Side-chain replacements in a nanobody against an SRPBCC family protein

The target was an SRPBCC family protein from Bacteroidota: MEIESRVGQVMASQKYVFQLLSDFNNIAKFIPNEQVSDFVSDADSCSFTINNIGKFGMRIIEREPSKLLKIANDYQVPFSFNMWIQLKDVDTKDTRVKITLRAELNPLLKVVAQKPLTSFVEALVTKMETIRE

The starting nanobody, numbered sequentially along its chain, was: QVKLEESGGGLVQAGGSLRLSCAASGSTSSIAFLGWFRQAPGKEREFVADINWRSRITYYADSVKGRFTIYRDNYKNTVYLQMNSLKPEDTAVYYCNALTSTNLTDYWGQGTQVTVSS

Backbone model:
Amino acid sequence: MEIESRVGQVMASQKYVFQLLSDFNNIAKFIPNEQVSDFVSDADSCSFTINNIGKFGMRIIEREPSKLLKIANDYQVPFSFNMWIQLKDVDTKDTRVKITLRAELNPLLKVVAQKPLTSFVEALVTKMETIRE
Amino acid sequence: QVKLEESGGGLVQAGGSLRLSCAASGSTSSIAFLGWFRQAPGKEREFVADINWRSRITYYADSVKGRFTIYRDNYKNTVYLQMNSLKPEDTAVYYCNALTSTNLTDYWGQGTQVTVSS
């Protein structure tokens, strides 16, 4: 299953946005409270519970400076996933962002998880659009 | 791949108006934003305006806000830039730009010259 966000617009420089998102301690304030609970983090990793789905851990596994963050499972979960955050500068304080989530789900989890995960990814982009330098 | 065809550039006196158009063809379903950048001689290319293709929300550089209006055709993959109250500072080559959702890849038109005489 693959979920792609809309392309969002962030009124901050590409470098600032990348630095902010490269530390999961900064990401807590961008996590939508309605869909997620029990958030715990350090610079490279986090864990949390998605409502009606279960507990997950994530770790940044690739940092392409100012362009891309690649995120994977941090520990054993019911399914494997990867998340990509892509950045593109348009102007000095105008960065476009896209989130892609890829998950390997059994058929029962796929039915239950698609809407909550889509909402999670879209809510992340909406929260990122509030970033200001 | 996306192909962009621009038209509408030319010479105009300060205070005048001009309308640019850009038609997109090819893999247009991936277009997230369609709009305009400009480059004056000896300067870096700068953002002018674009429109979010799905939502139709528009974005403008501060230097053109209130004078330029970007809008899309309801039936075609075409965007227009209405440029009013033109100033000599608006003299530049105007490039149509498509930002696509596929790896946030840019596509560019060939550019159209806009010259504003004082």
């Amino acid at each position: 299953m693959e979920i792609e966000s809309r392309v969002g617009q962030v009124m901050a420089s590409q470098k600032y946005v990348f630095q902010l998102l490269s530390d999961f301690n900064n990401i807590a304030k961008f996590i939508p409270n309605e869909q997620v609970s029990d958030f715990v983090s350090d610079a490279d990793s986090c864990s949390f519970t998605i409502n009606n789905i279960g507990k997950f851990g994530m770790r940044i596994i690739e940092r392409e400076p100012s362009k891309l963050l690649k995120i994977a499972n941090d520990y054993q979960v019911p399914f494997s996933f990867n998340m990509w955050i892509q950045l593109k500068d348009v102007d000095t304080k105008d960065t476009r962002v896209k989130i892609t989530l890829r998950a390997e789900l059994n058929p029962l989890l796929k039915v239950v998880a698609q809407k909550p995960l889509t909402s999670f990814v879209e809510a992340l982009v909406t929260k990122m659009e509030t970033i200001r330098e | 791949q996306v192909k962009l065809e621009e038209s509408g550039g030319g010479l105009v006196q300060a205070g005048g108006s001009l309308r640019l158009s850009c038609a997109a063809s090819g893999s247009t379903s991936s277009i997230a934003f369609l709009g305009w950048f400009r480059q004056a001689p000896g300067k870096e290319r700068e953002f002018v305006a674009d429109i979010n293709w799905r939502s139709r929300i528009t974005y403008y550089a501060d230097s053109v806000k209130g004078r330029f209006t970007i809008y899309r055709d309801n039936y075609k993959n075409t965007v227009y830039l209405q440029m009013n109250s033109l100033k000599p500072e608006d003299t530049a080559v105007y490039y149509c730009n498509a930002l696509t959702s596929t790896n946030l890849t840019d596509y560019w038109g060939q550019g159209t010259q806009v010259t504003v005489s004082s």

All structures and binding outcomes here came from computed predictions of the interface, and none was checked by experiment.

Trial 1 made the replacement Leu104Pro in the binder's CDR3, where leucine lay against target Val7, Gln86, Leu87, Lys88 and Lys98. With proline, the predictions suggested, the binder might well bind less avidly than the starting design. No reliable binding arrangement emerged. Proline probably covered less of these strands and restricted the loop's backbone.

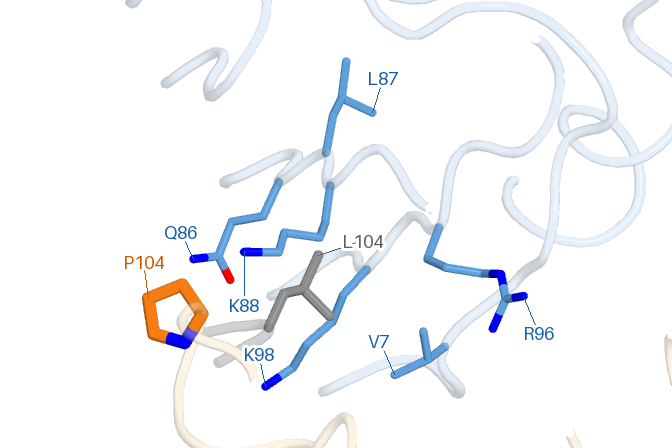
Leu104Pro is overlaid on the earlier pose, with the old side chain gray, the new one orange, and target residues including Val7, Lys88 and Lys98 blue. These views use one predicted model apiece and draw its polar contacts as dashes; the text goes by what most predictions agree on, which may be fewer bonds.

Trial 2 made Thr102Gln/Leu104Phe in CDR3, changing the same leucine and a threonine that grazed target Lys98. The pair appeared to improve predicted binding and was carried forward. Phe104 kept the leucine's contacts, reached target Arg96 and Val97, and formed a backbone hydrogen bond to target Lys88. Gln102 only brushed target Glu4 and Lys98, while binder Asn103 lost its hydrogen bond to target Gln86. Broader packing by the ring was a plausible cause, although neither replacement was tested alone.

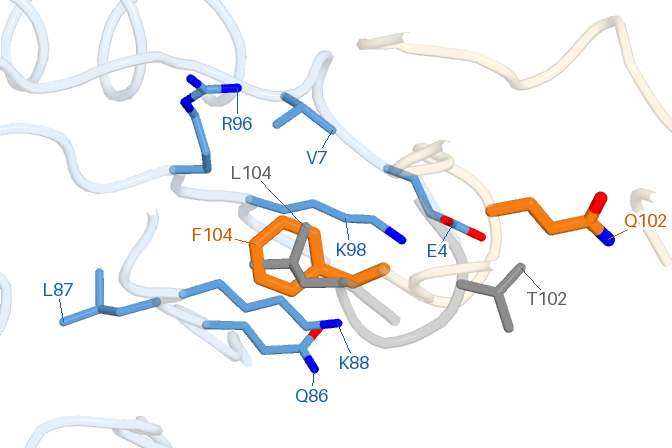
Thr102Gln/Leu104Phe is shown with target residues including Glu4, Val7, Lys88, Arg96 and Lys98.

Trial 3 made Ser55Thr in CDR2, at a serine with no persistent target contact. As long as threonine was included, the binder was expected to outbind the best design so far by a wide margin, and it was kept. Thr55 made no lasting contact either, but binder Phe33 now also packed against target Gln9. The branched side chain may have steadied the neighboring loops, though the contacts did not explain so large a gain.

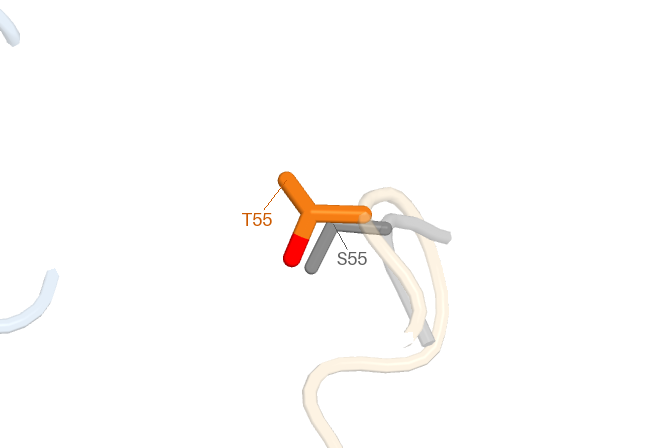
Ser55Thr is shown with no target residue near enough to draw.

Trial 4 made Asp50Asn/Asp106Glu. Binder Asp50 in CDR2 had formed a salt bridge with target Arg96, and Asp106 in CDR3 another with target Lys88. With this pair, the modelled binder might well bind far less avidly. It could not be placed on the target with confidence. Removing one charge and lengthening the other side chain could each have disturbed a salt bridge.

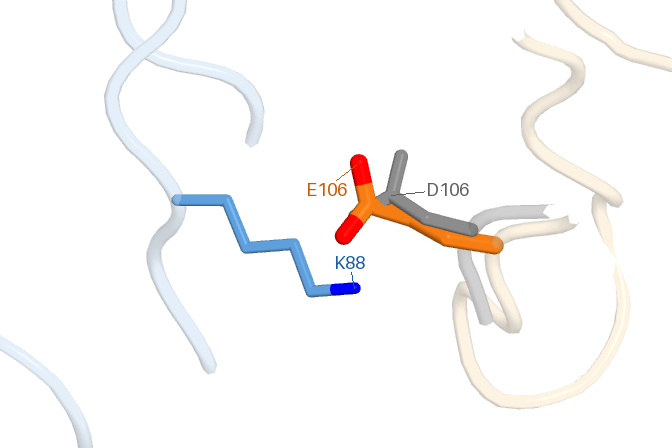
Asp106Glu is overlaid on the earlier pose beside target Lys88.

Trial 5 made Ser101Tyr/Asp106Glu in CDR3. The serine had a backbone hydrogen bond to target Lys98, and the aspartate paired with target Lys88. The combination appeared to impair predicted binding severely, leaving no dependable pose. Asp106Glu was common to this loss and the previous one, which made it suspect, but tyrosine's bulk could also have been responsible.

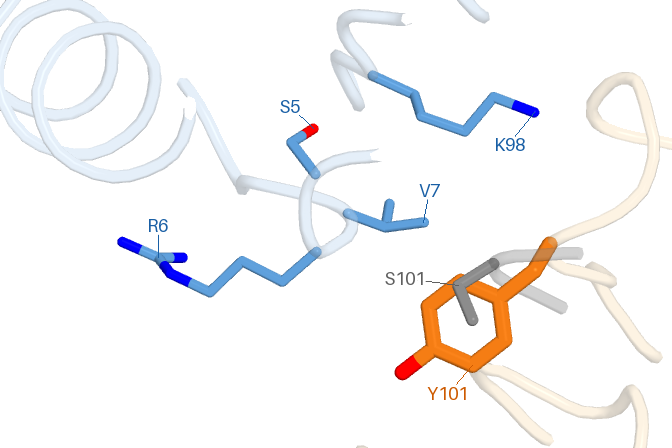
Ser101Tyr is shown with target Ser5, Arg6, Val7 and Lys98.

Trial 6 made Phe33His in CDR1, where the ring rested on target Val7, Gln9 and Arg96. As long as it carried histidine, the binder was predicted to fall far short of the best design so far. It adopted a different pose, with His33 against target Val112. The smaller, more polar ring probably could not sustain the packing at the original site.

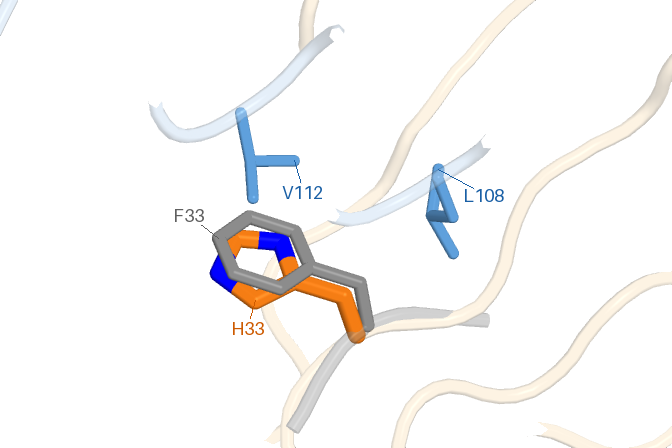
Phe33His is shown near target Leu108 and Val112, with the old binder overlaid on the new pose.

Trial 7 made Ser101Asn, at the CDR3 residue whose backbone bonded to target Lys98. With asparagine, the computed binder might well hold the target less avidly. Asn101 kept that bond and added one to the backbone of target Val7, so the contacts alone did not explain the loss. Perhaps fitting a larger amide and stripping away its water cost more than the new bond returned.

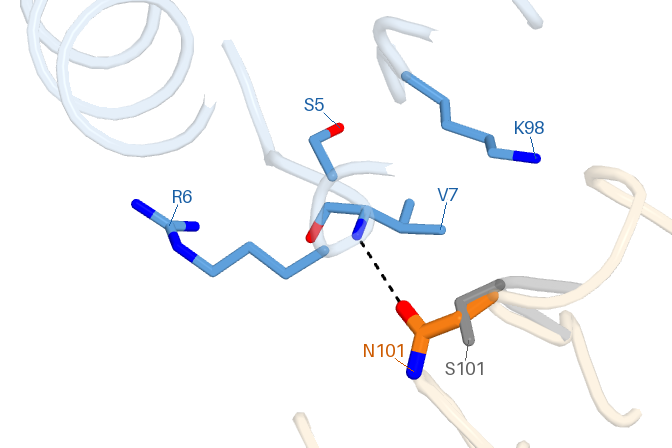
Ser101Asn is shown beside target Ser5, Arg6, Val7 and Lys98.

Trial 8 made Ala32Pro/Tyr59Phe. The CDR1 alanine touched target Val7, while the CDR2 tyrosine both packed against and hydrogen-bonded to target Gln9. Together the replacements appeared to weaken predicted binding greatly, and no convincing complex formed. Proline may have distorted CDR1, and phenylalanine lacked the hydrogen-bonding hydroxyl, but their effects could not be separated.

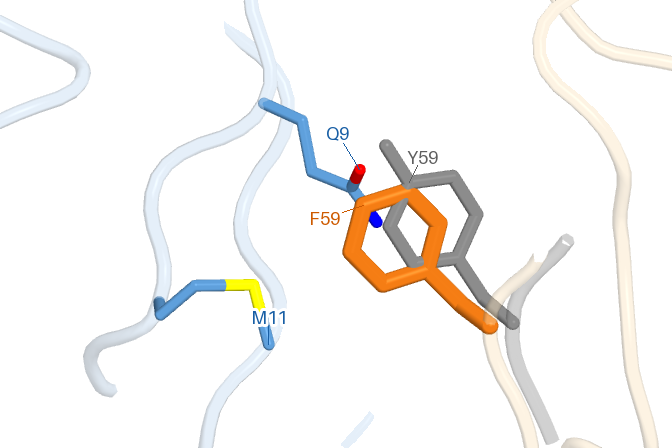
Tyr59Phe is shown with target Gln9 and Met11.

Trial 9 made Tyr59Asn, changing only the tyrosine that lay against target Gln9. As long as asparagine was included, the binder was predicted to outbind the best design so far, and the replacement was carried forward. Asn59 still hydrogen-bonded to target Gln9 but no longer packed against it. This suggested that a polar side chain served here without any need for an aromatic ring.

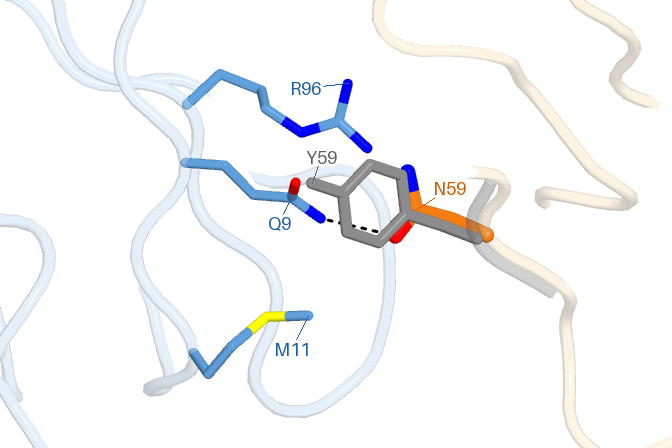
Tyr59Asn is shown with target Gln9, Met11 and Arg96.

Trial 10 made Asp50Phe/Ser101Gly, at the binder's salt bridge to target Arg96 and its backbone bond to target Lys98. With both changes, the modelled binder might well bind less avidly. It moved, setting Phe50 against target Leu108, Val111 and Val112, while Gly101 skimmed target Ile53 and Gly54. Trading a charge for a ring may have favored this hydrophobic patch, and glycine may have loosened CDR3.

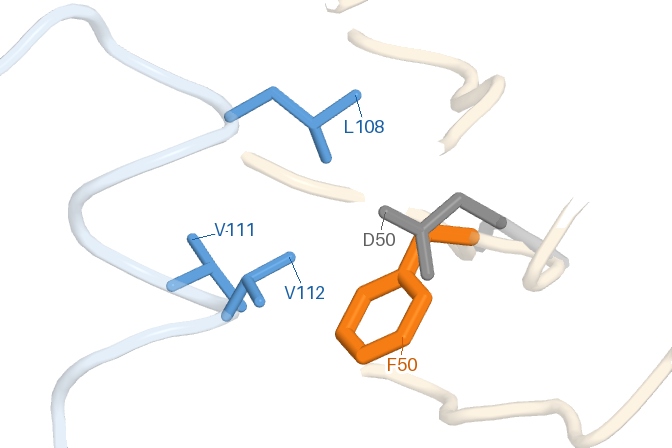
Asp50Phe is shown against target Leu108, Val111 and Val112, with the old binder overlaid on the new pose.

Trial 11 made Leu99Phe in CDR3, where leucine leaned on target Arg96. The replacement appeared to impair computed binding greatly. Phe99 packed against target Val7 and Lys88 instead, and binder Phe104 lost both its contact with that valine and its backbone bond to that lysine. The two rings probably competed for the same surface, so added bulk came at a neighbor's expense.

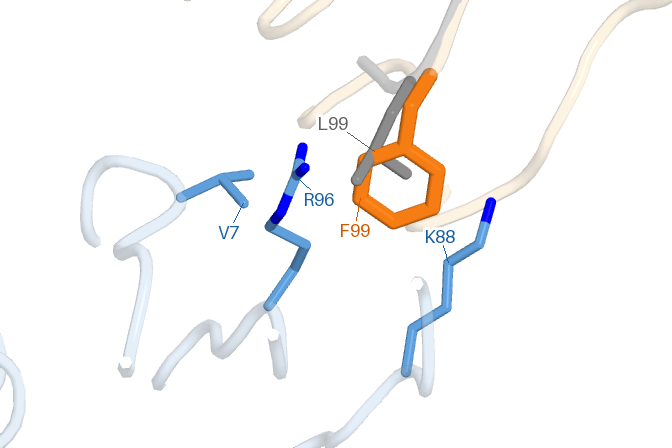
Leu99Phe is shown with target Val7, Lys88 and Arg96.

Trial 12 made Phe104Leu/Asp106Asn in CDR3. The ring had spanned target Val7, Gln86 to Lys88 and Arg96 to Lys98, and the aspartate had paired with target Lys88. As long as both were included, the binder was expected to trail the best design so far by a long way. Leu104 lacked the contact with target Arg96 and the backbone bond to target Lys88, which Asn106 scarcely reached. Binder Asn103 regained its bond to target Gln86, but binder Phe33 left target Gln9. Reduced packing and the missing salt bridge plausibly both contributed.

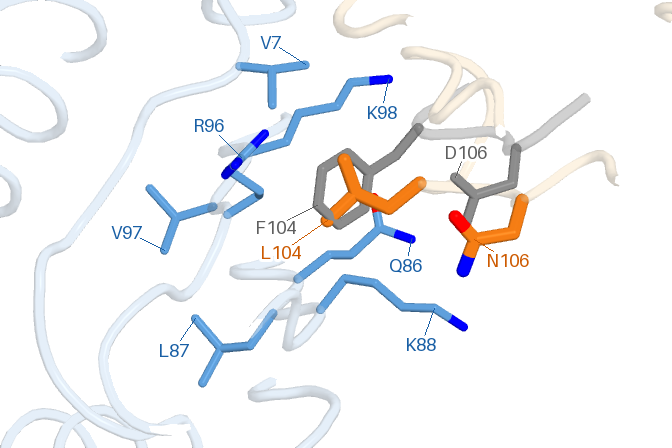
Phe104Leu/Asp106Asn is shown with target residues including Val7, Gln86, Lys88 and Arg96.

Trial 13 made Ala32Leu in CDR1, where the alanine sat against target Val7. With leucine, the predictions indicated, the binder might well bind far less avidly. It found no well-defined position on the target. This close approach probably left little room beyond a methyl group, a reading also compatible with the earlier proline variant.

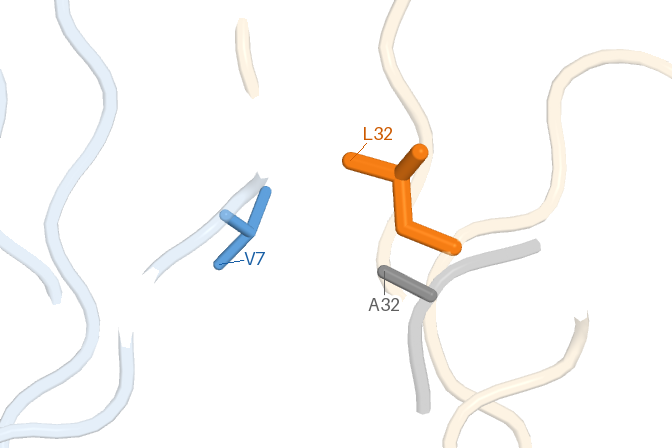
Ala32Leu is shown beside target Val7.

Trial 14 made Asp50Phe/Leu99Thr, replacing binder residues that met target Arg96 through charge and packing, respectively. The pair appeared to damage predicted binding severely. In a changed pose, Phe50 again lay on target Leu108, Val111 and Val112, and Thr99 hydrogen-bonded to target Asn106. Losing these partners of the arginine likely released the original site, and the new contacts did not compensate.

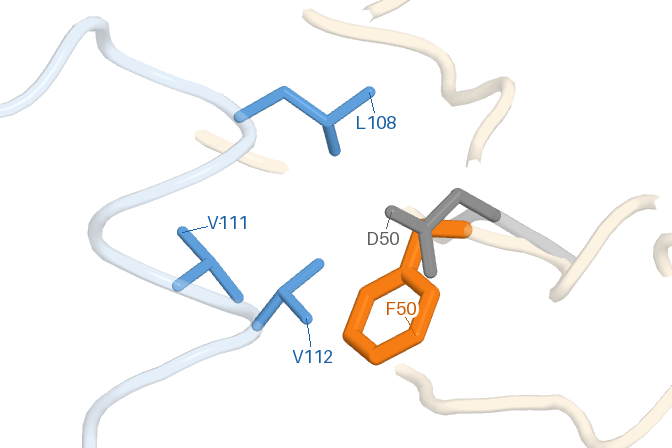
Asp50Phe is shown near target Leu108, Val111 and Val112, with the old binder superposed on the new pose.

Trial 15 made Phe33Met, at the CDR1 ring covering target Val7, Gln9 and Arg96. As long as methionine was present, the binder was predicted to underperform the best design so far by a large margin. No trustworthy pose resulted. Taken with the histidine result, this suggested that the site needed a side chain both flat and nonpolar.

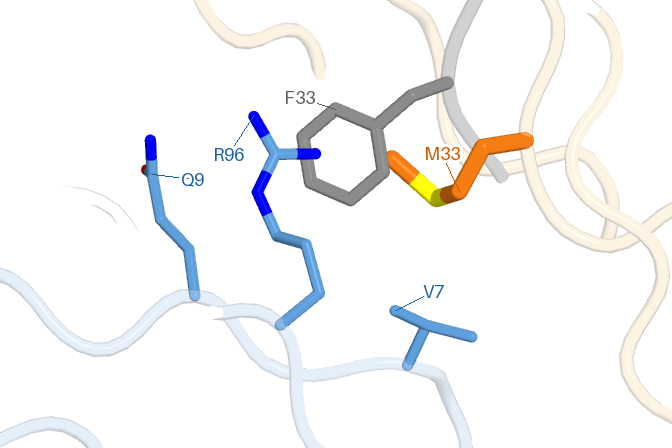
Phe33Met is shown with target Val7, Gln9 and Arg96.

Trial 16 made Asn59Tyr/Thr105Glu. The CDR2 asparagine hydrogen-bonded to target Gln9, and the CDR3 threonine lightly touched target Lys88. With this pair, the modelled binder might well bind less avidly. Tyr59 kept the bond and recovered its packing on the glutamine, while Glu105 formed no salt bridge and only grazed the lysine. The loss agreed with trial 9's preference for asparagine over tyrosine, leaving the glutamate's effect uncertain.

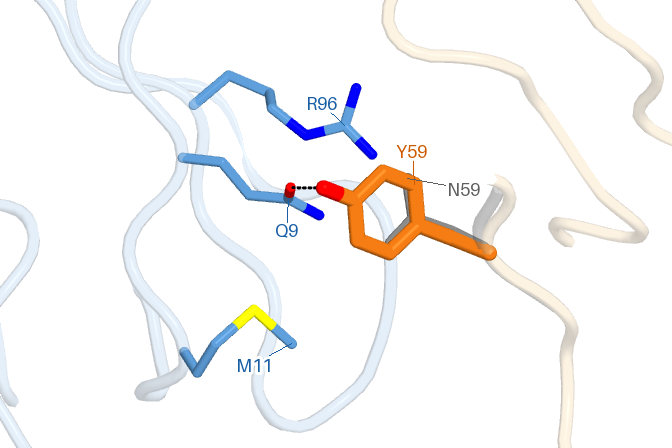
Asn59Tyr is shown with target Gln9, Met11 and Arg96.

Trial 17 made Asn59Lys, again at the CDR2 partner of target Gln9. It appeared to have essentially no effect on predicted binding, and asparagine was retained. Lys59 gave up the hydrogen bond but packed against target Asp94 and formed a salt bridge with it. One polar interaction seemed to substitute for another of similar worth.

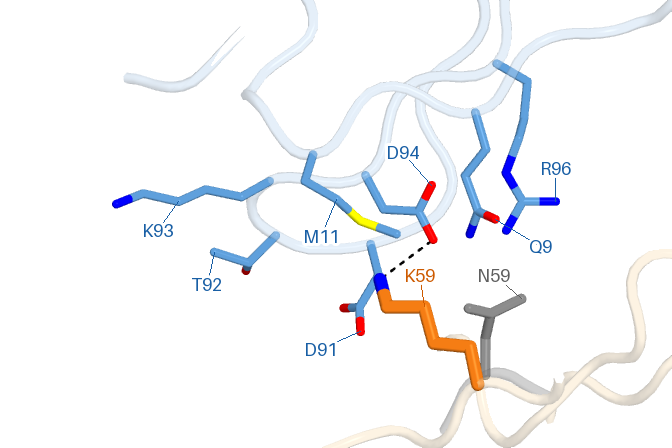
Asn59Lys is shown with target residues including Gln9, Asp94 and Arg96.

Trial 18 made Asp50Glu in CDR2, at the salt bridge to target Arg96. As long as glutamate was included, the binder was expected to bind far more weakly than the best design so far. Glu50 kept the bridge and hydrogen-bonded to target Gln9, but came close to negatively charged target Asp94. Binder Asn59 switched its hydrogen bond from that glutamine to that aspartate. The extra methylene probably brought charge repulsion and upset the local bonding network.

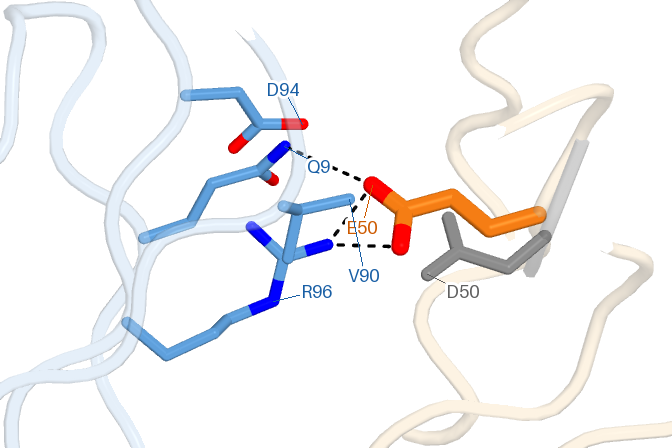
Asp50Glu is shown with target Gln9, Val90, Asp94 and Arg96.

The best design overall came from trial 9, carried Ser55Thr/Tyr59Asn/Thr102Gln/Leu104Phe, and had a confidently modelled interface. It was predicted to bind far better than the starting nanobody, and its sequence was: QVKLEESGGGLVQAGGSLRLSCAASGSTSSIAFLGWFRQAPGKEREFVADINWRTRITNYADSVKGRFTIYRDNYKNTVYLQMNSLKPEDTAVYYCNALTSQNFTDYWGQGTQVTVSS

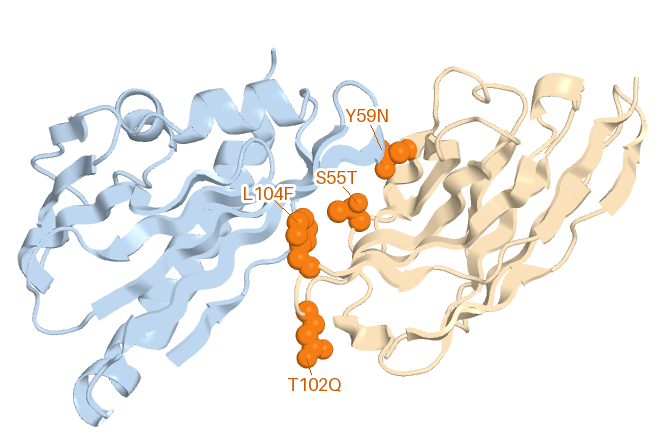
The whole final complex is shown with the target pale blue, the binder pale orange and the side chains that differ from the start as orange spheres.

The predictions favored a binder that covered the target strands around Lys88, Arg96 and Lys98, together with nearby Val7, using nonpolar side chains flanked by acidic ones. On the binder, that meant phenylalanine at 33 and 104, leucine at 99 and a small alanine at 32, with aspartate at 50 facing target Arg96 and at 106 facing target Lys88. The evidence for Phe104 and Asp106 came from paired replacements and was less direct. Binder framework residue Phe47 also packed against target Val90 and Asp91 but was never varied.

Around this core, the predictions favored serine at binder position 101, with its backbone bond to target Lys98, asparagine or lysine at 59, and threonine at 55 despite its lack of steady contact. They disfavored extra bulk at binder positions 32, 99 and 101, proline at 104, histidine or methionine at 33, and a longer acid at 50. Every variant that removed the charge at 50 or 106 also fared worse, though always alongside another change.